Student: A lone tryptophan sits among the aliphatic and charged side chains of this site on a Stenotrophomonas phage head completion protein. The target sequence is: MRAGKLRWRLLLQRPEKTRDEYGEESLTFVNVGEVMCGDEPLSLRGTAAVLGVESGSITAPVLRWLTIRHRGDIAEEWQVVRQTGDRAGVPMTVIAVRDGERPDQMNLIARYRRV

The starting 67-residue minibinder is: SEQLEFAEELIGNADRMSAEDSRPIFRLFFEFGALDKANGGGPMTPEMKRVLRRMQELLAEFKRRNQ

Predicted structure:
């Protein structure tokens, strides 16, 4: 039944830094694959729960609490893009990765890119 | 509690932080969570206090830069 909360297709993109012949760095994103994800706004309740305390219900909707099946490769600075729903195609930057809470799942904090 | 106050402050500022501003804070945020879980929800250990203080410092620095 936990799979029912992973309703969104999420494209995972790994950053690649390249240097040109003049030493200039550039950043591109390489598609890695798609996974199913849960997606909620980051909330005071969720934030407080990580810190071991109870709280009320305020959100920061630009920040997303994403849930995916466990994998060892995803990291900060990756780009993730929901493929369906209201904000499909709008890239998010992975801010932080949470591992180890459940053996089969992991969490990401991701942020929509500023427009 | 100190943790709740920080959580409130973090959420209240989160939308205006860039990925670069928020990354070091959220790294420590997950570190604190792991330490708290390992501590079984007991009183904060010295390491937990150090991590919380560092998060508070980073957020305060962000706020000063973006007054």
């Amino acid at each position: 039944m936990r799979a029912g909360k992973l309703r969104w297709r999420l494209l995972l993109q790994r950053p690649e830094k390249t240097r040109d012949e003049y030493g200039e760095e550039s950043l591109t994103f390489v598609n890695v694959g798609e996974v199913m994800c849960g997606d909620e706004p980051l909330s005071l309740r969720g934030t407080a729960a990580v810190l071991g305390v109870e709280s009320g219900s305020i959100t920061a909707p630009v920040l997303r609490w994403l849930t995916i099946r466990h994998r060892g490769d995803i990291a900060e600075e990756w780009q993730v893009v929901r493929q369906t729903g209201d904000r499909a195609g709008v890239p998010m930057t992975v801010i932080a990765v949470r591992d180890g809470e459940r053996p089969d799942q992991m969490n990401l904090i991701a942020r929509y890119r500023r427009v | 509690s100190e943790q709740l106050e920080f959580a409130e402050e973090l959420i209240g500022n989160a939308d205006r932080m860039s990925a670069e501003d928020s990354r070091p804070i959220f790294r420590l945020f997950f570190e604190f969570g792991a330490l708290d879980k390992a501590n079984g929800g007991g009183p904060m250990t010295p390491e937990m206090k150090r991590v919380l203080r560092r998060m508070q410092e980073l957020l305060a620095e962000f706020k000063r830069r973006n007054q």

Tutor: That is the target's Trp65, on one of the strands that, with a short helix and nearby loops, face the binder's first two helices. However plausible, all structures and binding effects here are computed, not measured.

Student: I'm tempted to drop the binder substitution p.Phe32Tyr. Would I miss a better binder?

Tutor: No, predicted binding is about the same, so the starting design remains the baseline. Either ring on helix 2 rests against the target's Leu51, and the added hydroxyl finds no partner.

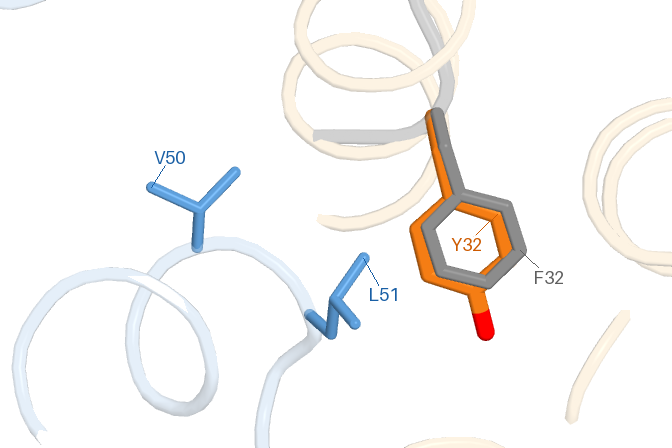
Binder p.Phe32Tyr is shown with the old side chain gray, the new one orange, and target Val50 and Leu51 blue. In every panel, a dashed line is a polar contact in that particular model; the text follows the consensus of the predictions, so the two can differ.

Student: Choose one label for p.Ser1Thr, p.Phe6Tyr and p.Gly33Asn together: beneficial, detrimental or neutral.

Tutor: Strongly detrimental, by prediction. The original residues only graze the target's Val53, Leu51 and Val50, respectively, yet the variant has no reliable placement. Crowding at binder position 33 is possible, but no substitution can be singled out.

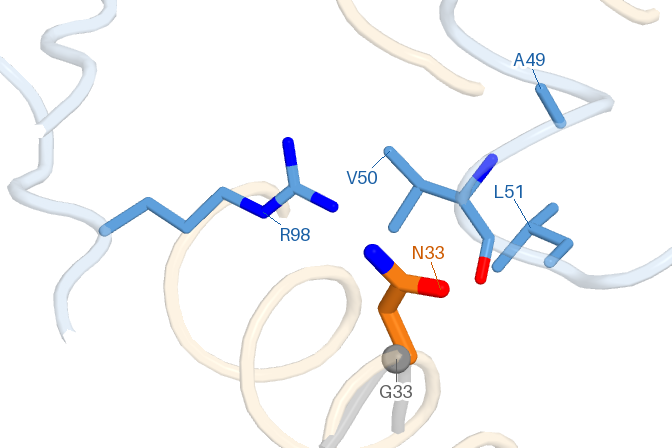
p.Gly33Asn is overlaid on the earlier pose, near target Ala49, Val50, Leu51 and Arg98.

Student: Is the interaction likely to be reinforced by p.Ser22Leu?

Tutor: Yes, it is predicted to strengthen, and this becomes the baseline. Serine on helix 2 only brushes the target's Ile95, whereas leucine reaches its Leu63, probably burying more nonpolar surface. The gain comes despite losses elsewhere, including binder Asp15's hydrogen bond to the target's Val62 backbone.

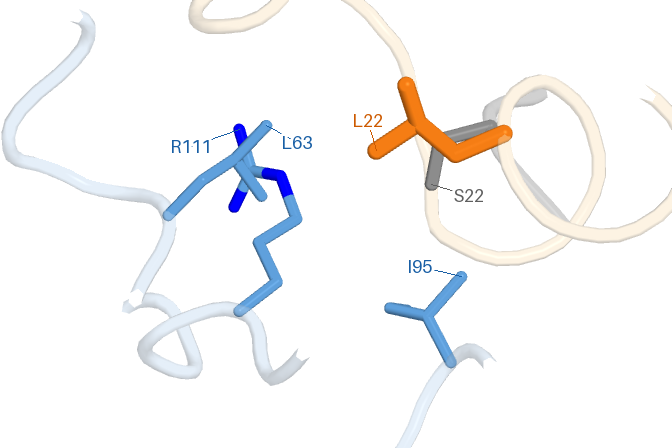
p.Ser22Leu appears with target Leu63, Ile95 and Arg111.

Student: Would skipping p.Ile11Asn mean missing a better binder?

Tutor: No, drop it; predicted binding falls sharply. Ile11, on helix 1, nestles among the target's Leu42, Leu44, Ile58 and their neighbours. Asparagine yields no dependable complex, suggesting that a small amide cannot replace that hydrophobic packing.

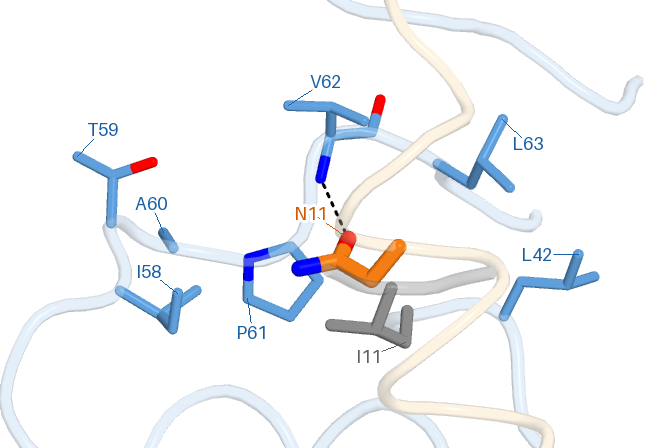
p.Ile11Asn appears with target Leu42, Ile58, Thr59 and Ala60.

Student: Which label fits p.Phe29Ile?

Tutor: Neutral in the predictions, so the baseline stands. This helix 2 position keeps the target's Val50 and Leu51 but loses its Thr47, while binder Met55 gains contact with that same leucine. An aromatic ring seems dispensable here.

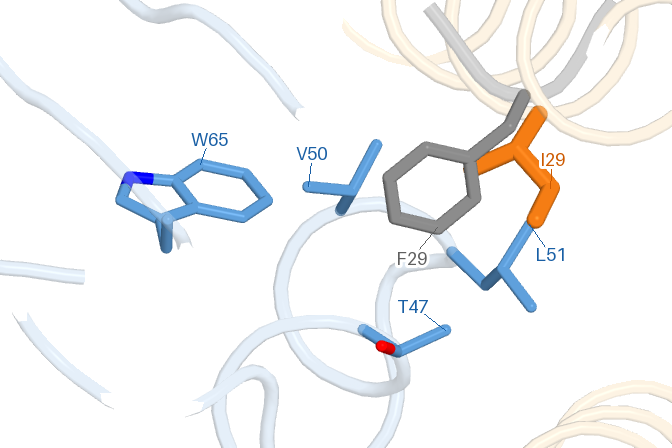
p.Phe29Ile appears with target Thr47, Val50, Leu51 and Trp65.

Student: Are p.Ile11Gln, p.Phe29Asn and p.Phe30Tyr together likely to reinforce the interaction?

Tutor: No, they are expected to undermine it. Binder Gln11 hydrogen-bonds to the target's Thr59 and Ala60 backbone but abandons its Leu42 and Leu44. Binder Asn29 retains only target Val50, and Tyr30 only target Arg98. Lost nonpolar packing probably outweighs the new bonds, though this step cannot apportion blame.

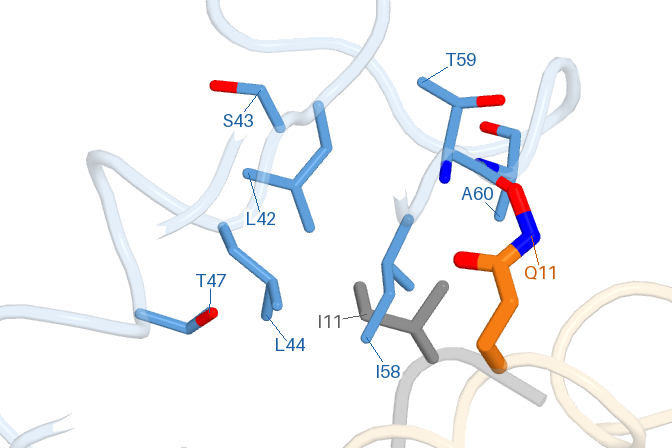
p.Ile11Gln appears with target Leu42, Leu44, Ile58, Thr59 and Ala60.

Student: If I leave out p.Arg27Gln, do I lose a better binder?

Tutor: No, modelled binding is about level, so arginine stays. Its salt bridge from helix 2 to the target's Glu76 becomes a hydrogen bond plus packing, so a neutral polar partner apparently suffices.

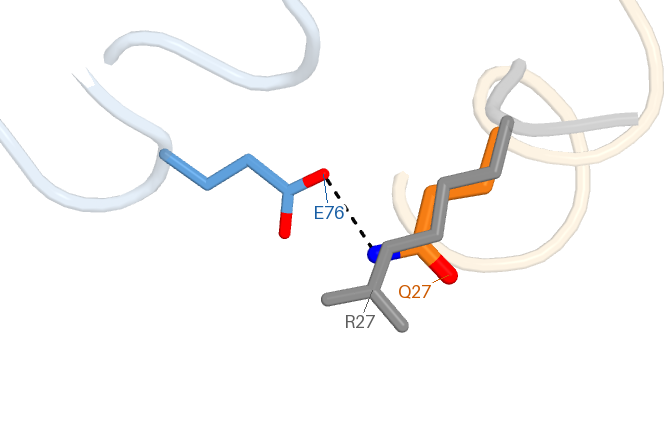
p.Arg27Gln appears with target Glu76.

Student: How would you label p.Glu8Phe, p.Leu22Lys and p.Phe32Met combined?

Tutor: Severely detrimental, as computed. The original residues lie against the target's Leu44, Leu63 and Leu51, respectively, and the variant has no trustworthy bound arrangement. Lysine near the target's Arg111 might be repelled, but this step doesn't isolate it.

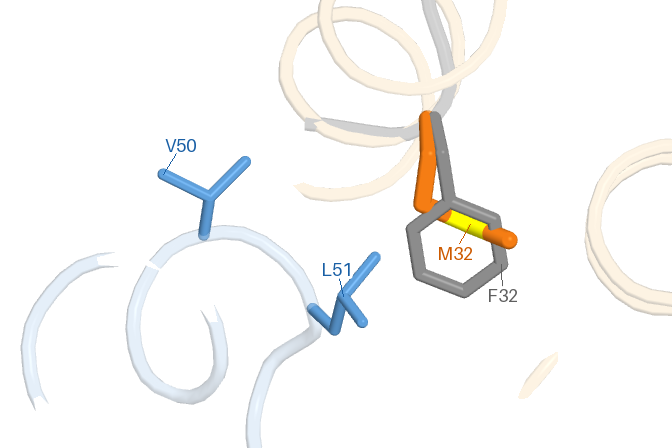
p.Phe32Met is overlaid on the earlier pose, beside target Val50 and Leu51.

Student: Would p.Arg23Val, p.Arg27Ile and p.Gly33Leu strengthen the interaction?

Tutor: No, they are predicted to weaken it greatly, leaving no credible complex. Both helix 2 arginines pair with the target's Glu76, and Arg23 also engages its Glu77 and the backbone of its Val94 and Ile95. Aliphatic replacements cannot make those bonds, and leucine may crowd the target's Val50; either could contribute.

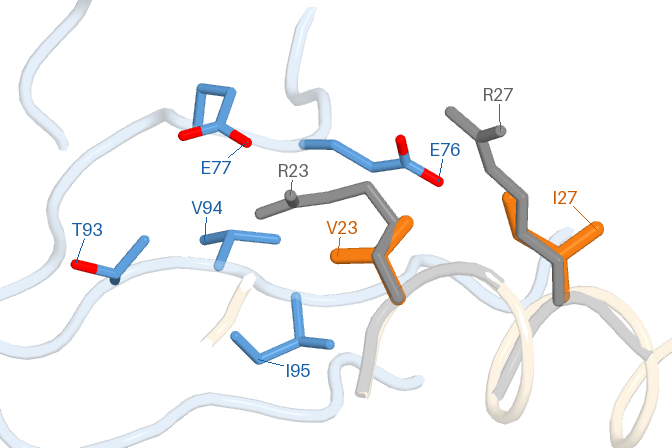
p.Arg23Val and p.Arg27Ile are overlaid on the earlier pose, near target Glu76, Glu77, Val94 and Ile95.

Student: Suppose I drop p.Met17Arg. Am I passing up an improvement?

Tutor: No, expected binding declines steeply, with no convincing placement. Binder Met17, in the loop between the helices, hydrogen-bonds through its backbone to the target's Arg111. Arginine has the same backbone, so that contact doesn't explain the result, though repulsion from the target's Arg111 or Arg114 might.

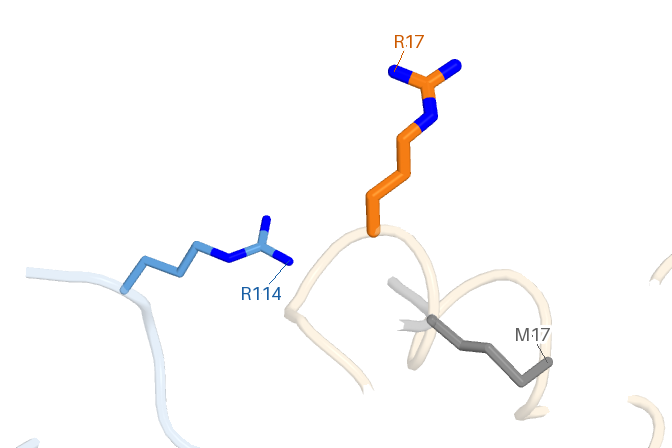
p.Met17Arg is overlaid on the earlier pose, near target Arg114.

Student: Is p.Glu8Leu beneficial, detrimental or neutral?

Tutor: Neutral, by prediction, and it isn't carried forward. Both side chains lean from helix 1 onto the target's Leu44, so glutamate's methylene groups may already supply enough packing.

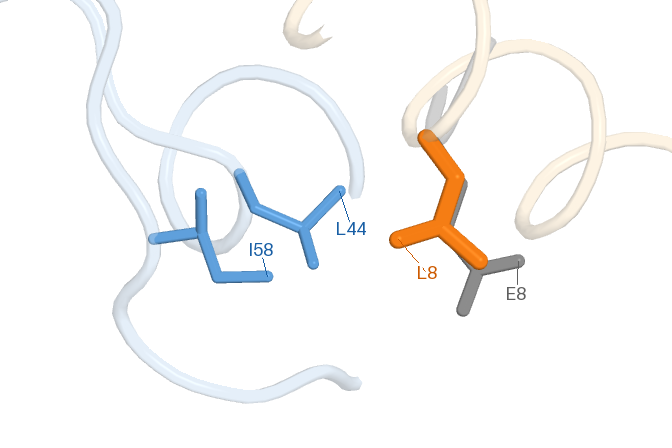
p.Glu8Leu appears with target Leu44 and Ile58.

Student: Is p.Asp36Arg likely to reinforce the interaction?

Tutor: Yes, predicted binding improves, and it joins Leu22 in the baseline. Aspartate on helix 2 hardly reaches the target. Arginine hydrogen-bonds to the backbone of target Ala49 and Val50 and rests on its Gly52. Helix ends like this expose carbonyl oxygens, which plausibly suit a long, positive donor better than an acid.

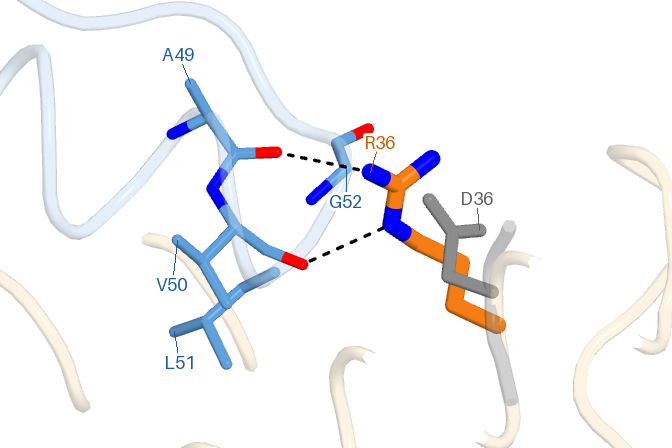
p.Asp36Arg appears with target Ala49, Val50, Leu51 and Gly52.

Student: Would omitting p.Ala14Lys cost me a better binder?

Tutor: No, computed binding is far worse. Alanine on helix 1 sits against the target's Leu63. Lysine adds contact with its Ala60, but binder Ile11 loses target Ile58 and Thr59. The long, charged side chain may disturb its neighbour's packing.

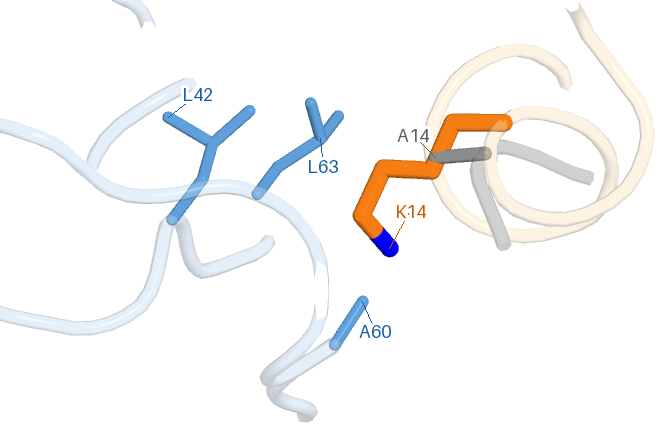
p.Ala14Lys appears with target Leu42, Ala60 and Leu63.

Student: What label does p.Leu22Phe get?

Tutor: Detrimental, in the predictions. The ring keeps the target's Leu63 and adds its Ile95 and Arg111, but binder Ile11, Ala14 and Asp15 lose contact with target Thr59, Leu63 and Val62, respectively. Extra bulk may nudge helix 1 away, so a local gain can mislead.

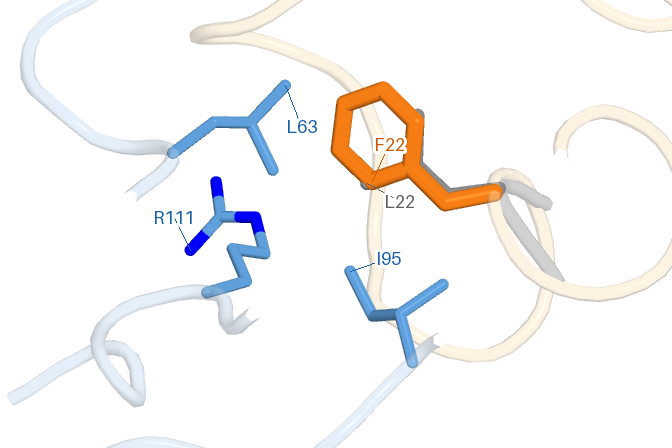
p.Leu22Phe appears with target Leu63, Ile95 and Arg111.

Student: Do p.Ser18Ala, p.Ala19Tyr and p.Phe26Ser together reinforce the interaction?

Tutor: No, they are expected to undermine it badly. Binder Phe26, on helix 2, spans the target's Leu42, Leu63, Ile95 and Ile109, a patch serine scarcely reaches. Binder Tyr19 gains target Glu77, Thr93 and Ile95, while Ala18 in the binder's loop has no lasting contact. Losing the phenylalanine is a plausible cause, but it isn't tested alone.

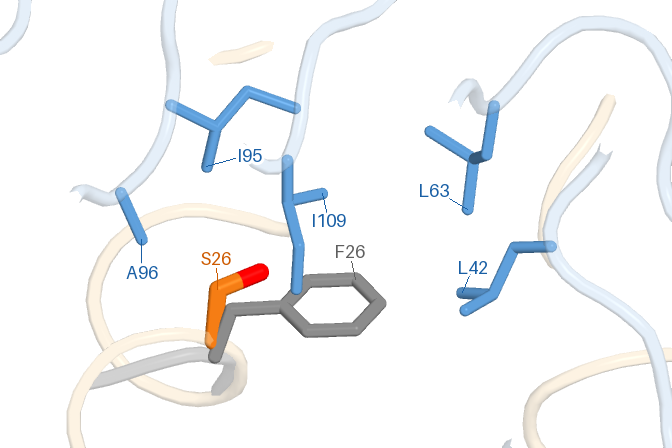
p.Phe26Ser appears with target Leu42, Leu63, Ile95 and Ile109.

Student: I'm tempted to drop p.Phe30Gln. Would I be missing anything better?

Tutor: No, modelled binding declines. From helix 2, phenylalanine covers the target's Trp65, Ala96, Val97, Arg98 and Ile109. Glutamine packs only against that arginine and hydrogen-bonds to the valine's backbone, apparently a poor exchange for broad nonpolar contact.

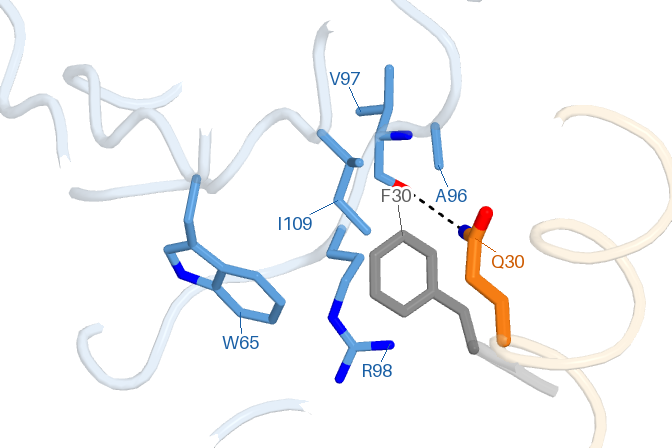
p.Phe30Gln appears with target Trp65, Val97, Arg98 and Ile109.

Student: Choose a label for p.Leu10Glu.

Tutor: Heavily detrimental, as predicted, with no reliable complex. Binder Leu10 only skims the target's Thr47, so the contacts don't explain it. Leucine may instead help hold helix 1 within the binder's own fold.

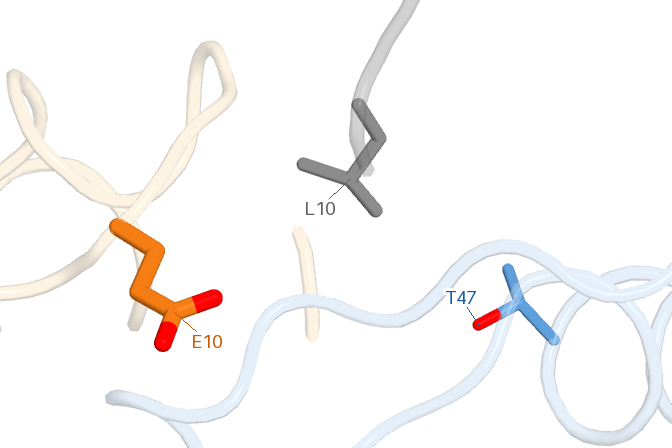
p.Leu10Glu is overlaid on the earlier pose, beside target Thr47.

Student: Is the interaction likely to be strengthened by p.Leu22Asp?

Tutor: No, predictions leave it about as is, so leucine stays. Aspartate gives up the target's Leu63 but touches its Ile95 and forms a salt bridge with its Arg111. This position seems to border both nonpolar and charged surface, allowing either solution.

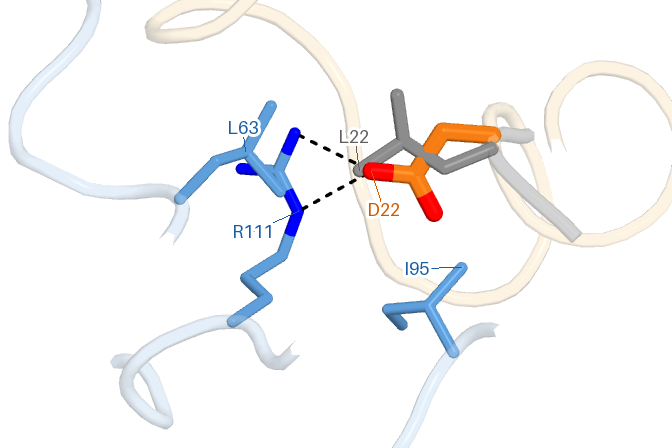
p.Leu22Asp appears with target Leu63, Ile95 and Arg111.

Student: Would dropping the combination of p.Ala19Asp, p.Phe29Leu and p.Ala34Arg mean missing a better binder?

Tutor: Yes, keep it as the baseline; it is predicted to bind better. On helix 2, Asp19 turns glancing contacts into a salt bridge with the target's Arg111 and packing on its Ile95. Binder Leu29 preserves contact with target Thr47, Val50 and Leu51, and binder Arg34 just brushes target Asp99, where alanine has no steady contact. The salt bridge is an appealing explanation, but the credit belongs to the set.

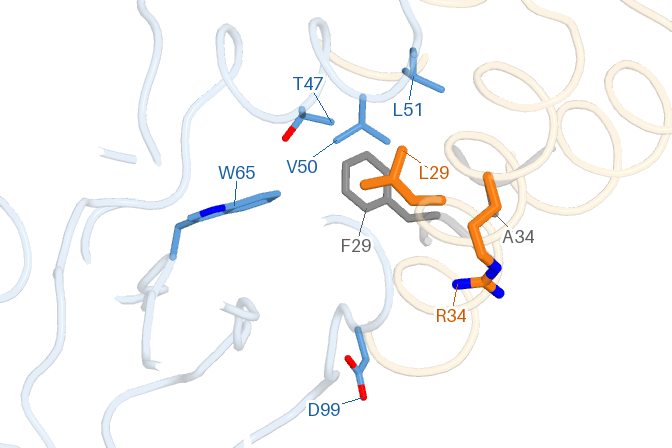
p.Phe29Leu and p.Ala34Arg appear with target Thr47, Val50, Leu51, Trp65 and Asp99.

Student: Which design comes out best overall?

Tutor: That one, carrying p.Ala19Asp, p.Ser22Leu, p.Phe29Leu, p.Ala34Arg and p.Asp36Arg. It is predicted to bind far better than the start, with a confidently modelled interface. Its sequence is: SEQLEFAEELIGNADRMSDEDLRPIFRLLFEFGRLRKANGGGPMTPEMKRVLRRMQELLAEFKRRNQ

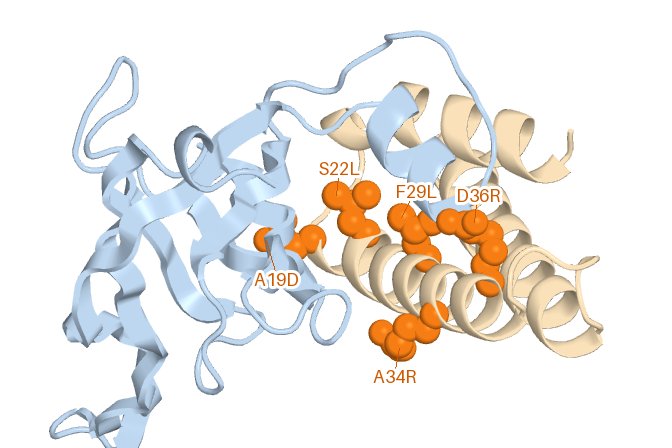
The whole final complex shows the target pale blue, the binder pale orange, and side chains that differ from the start as orange spheres.

Student: So what does this target want from a binder?

Tutor: The predictions favor a hydrophobic centre: binder Ile11 against target Leu42, Leu44 and Ile58, binder Phe26 against target Leu42 and Ile109, and binder Phe30 against target Trp65. Binder position 29 accepts aliphatic or aromatic hydrophobes, while 22 prefers leucine or aspartate to phenylalanine.

Around that centre, they favor complementary polar groups: binder Arg36 at the end of the target's helix, arginine or glutamine at 27 facing target Glu76, and, on evidence from combined substitutions only, binder Arg23 by that glutamate and Asp19 by target Arg111. They argue against small or amide side chains at the hydrophobic anchors, and against glutamate at binder position 10, lysine at 14 or arginine at 17.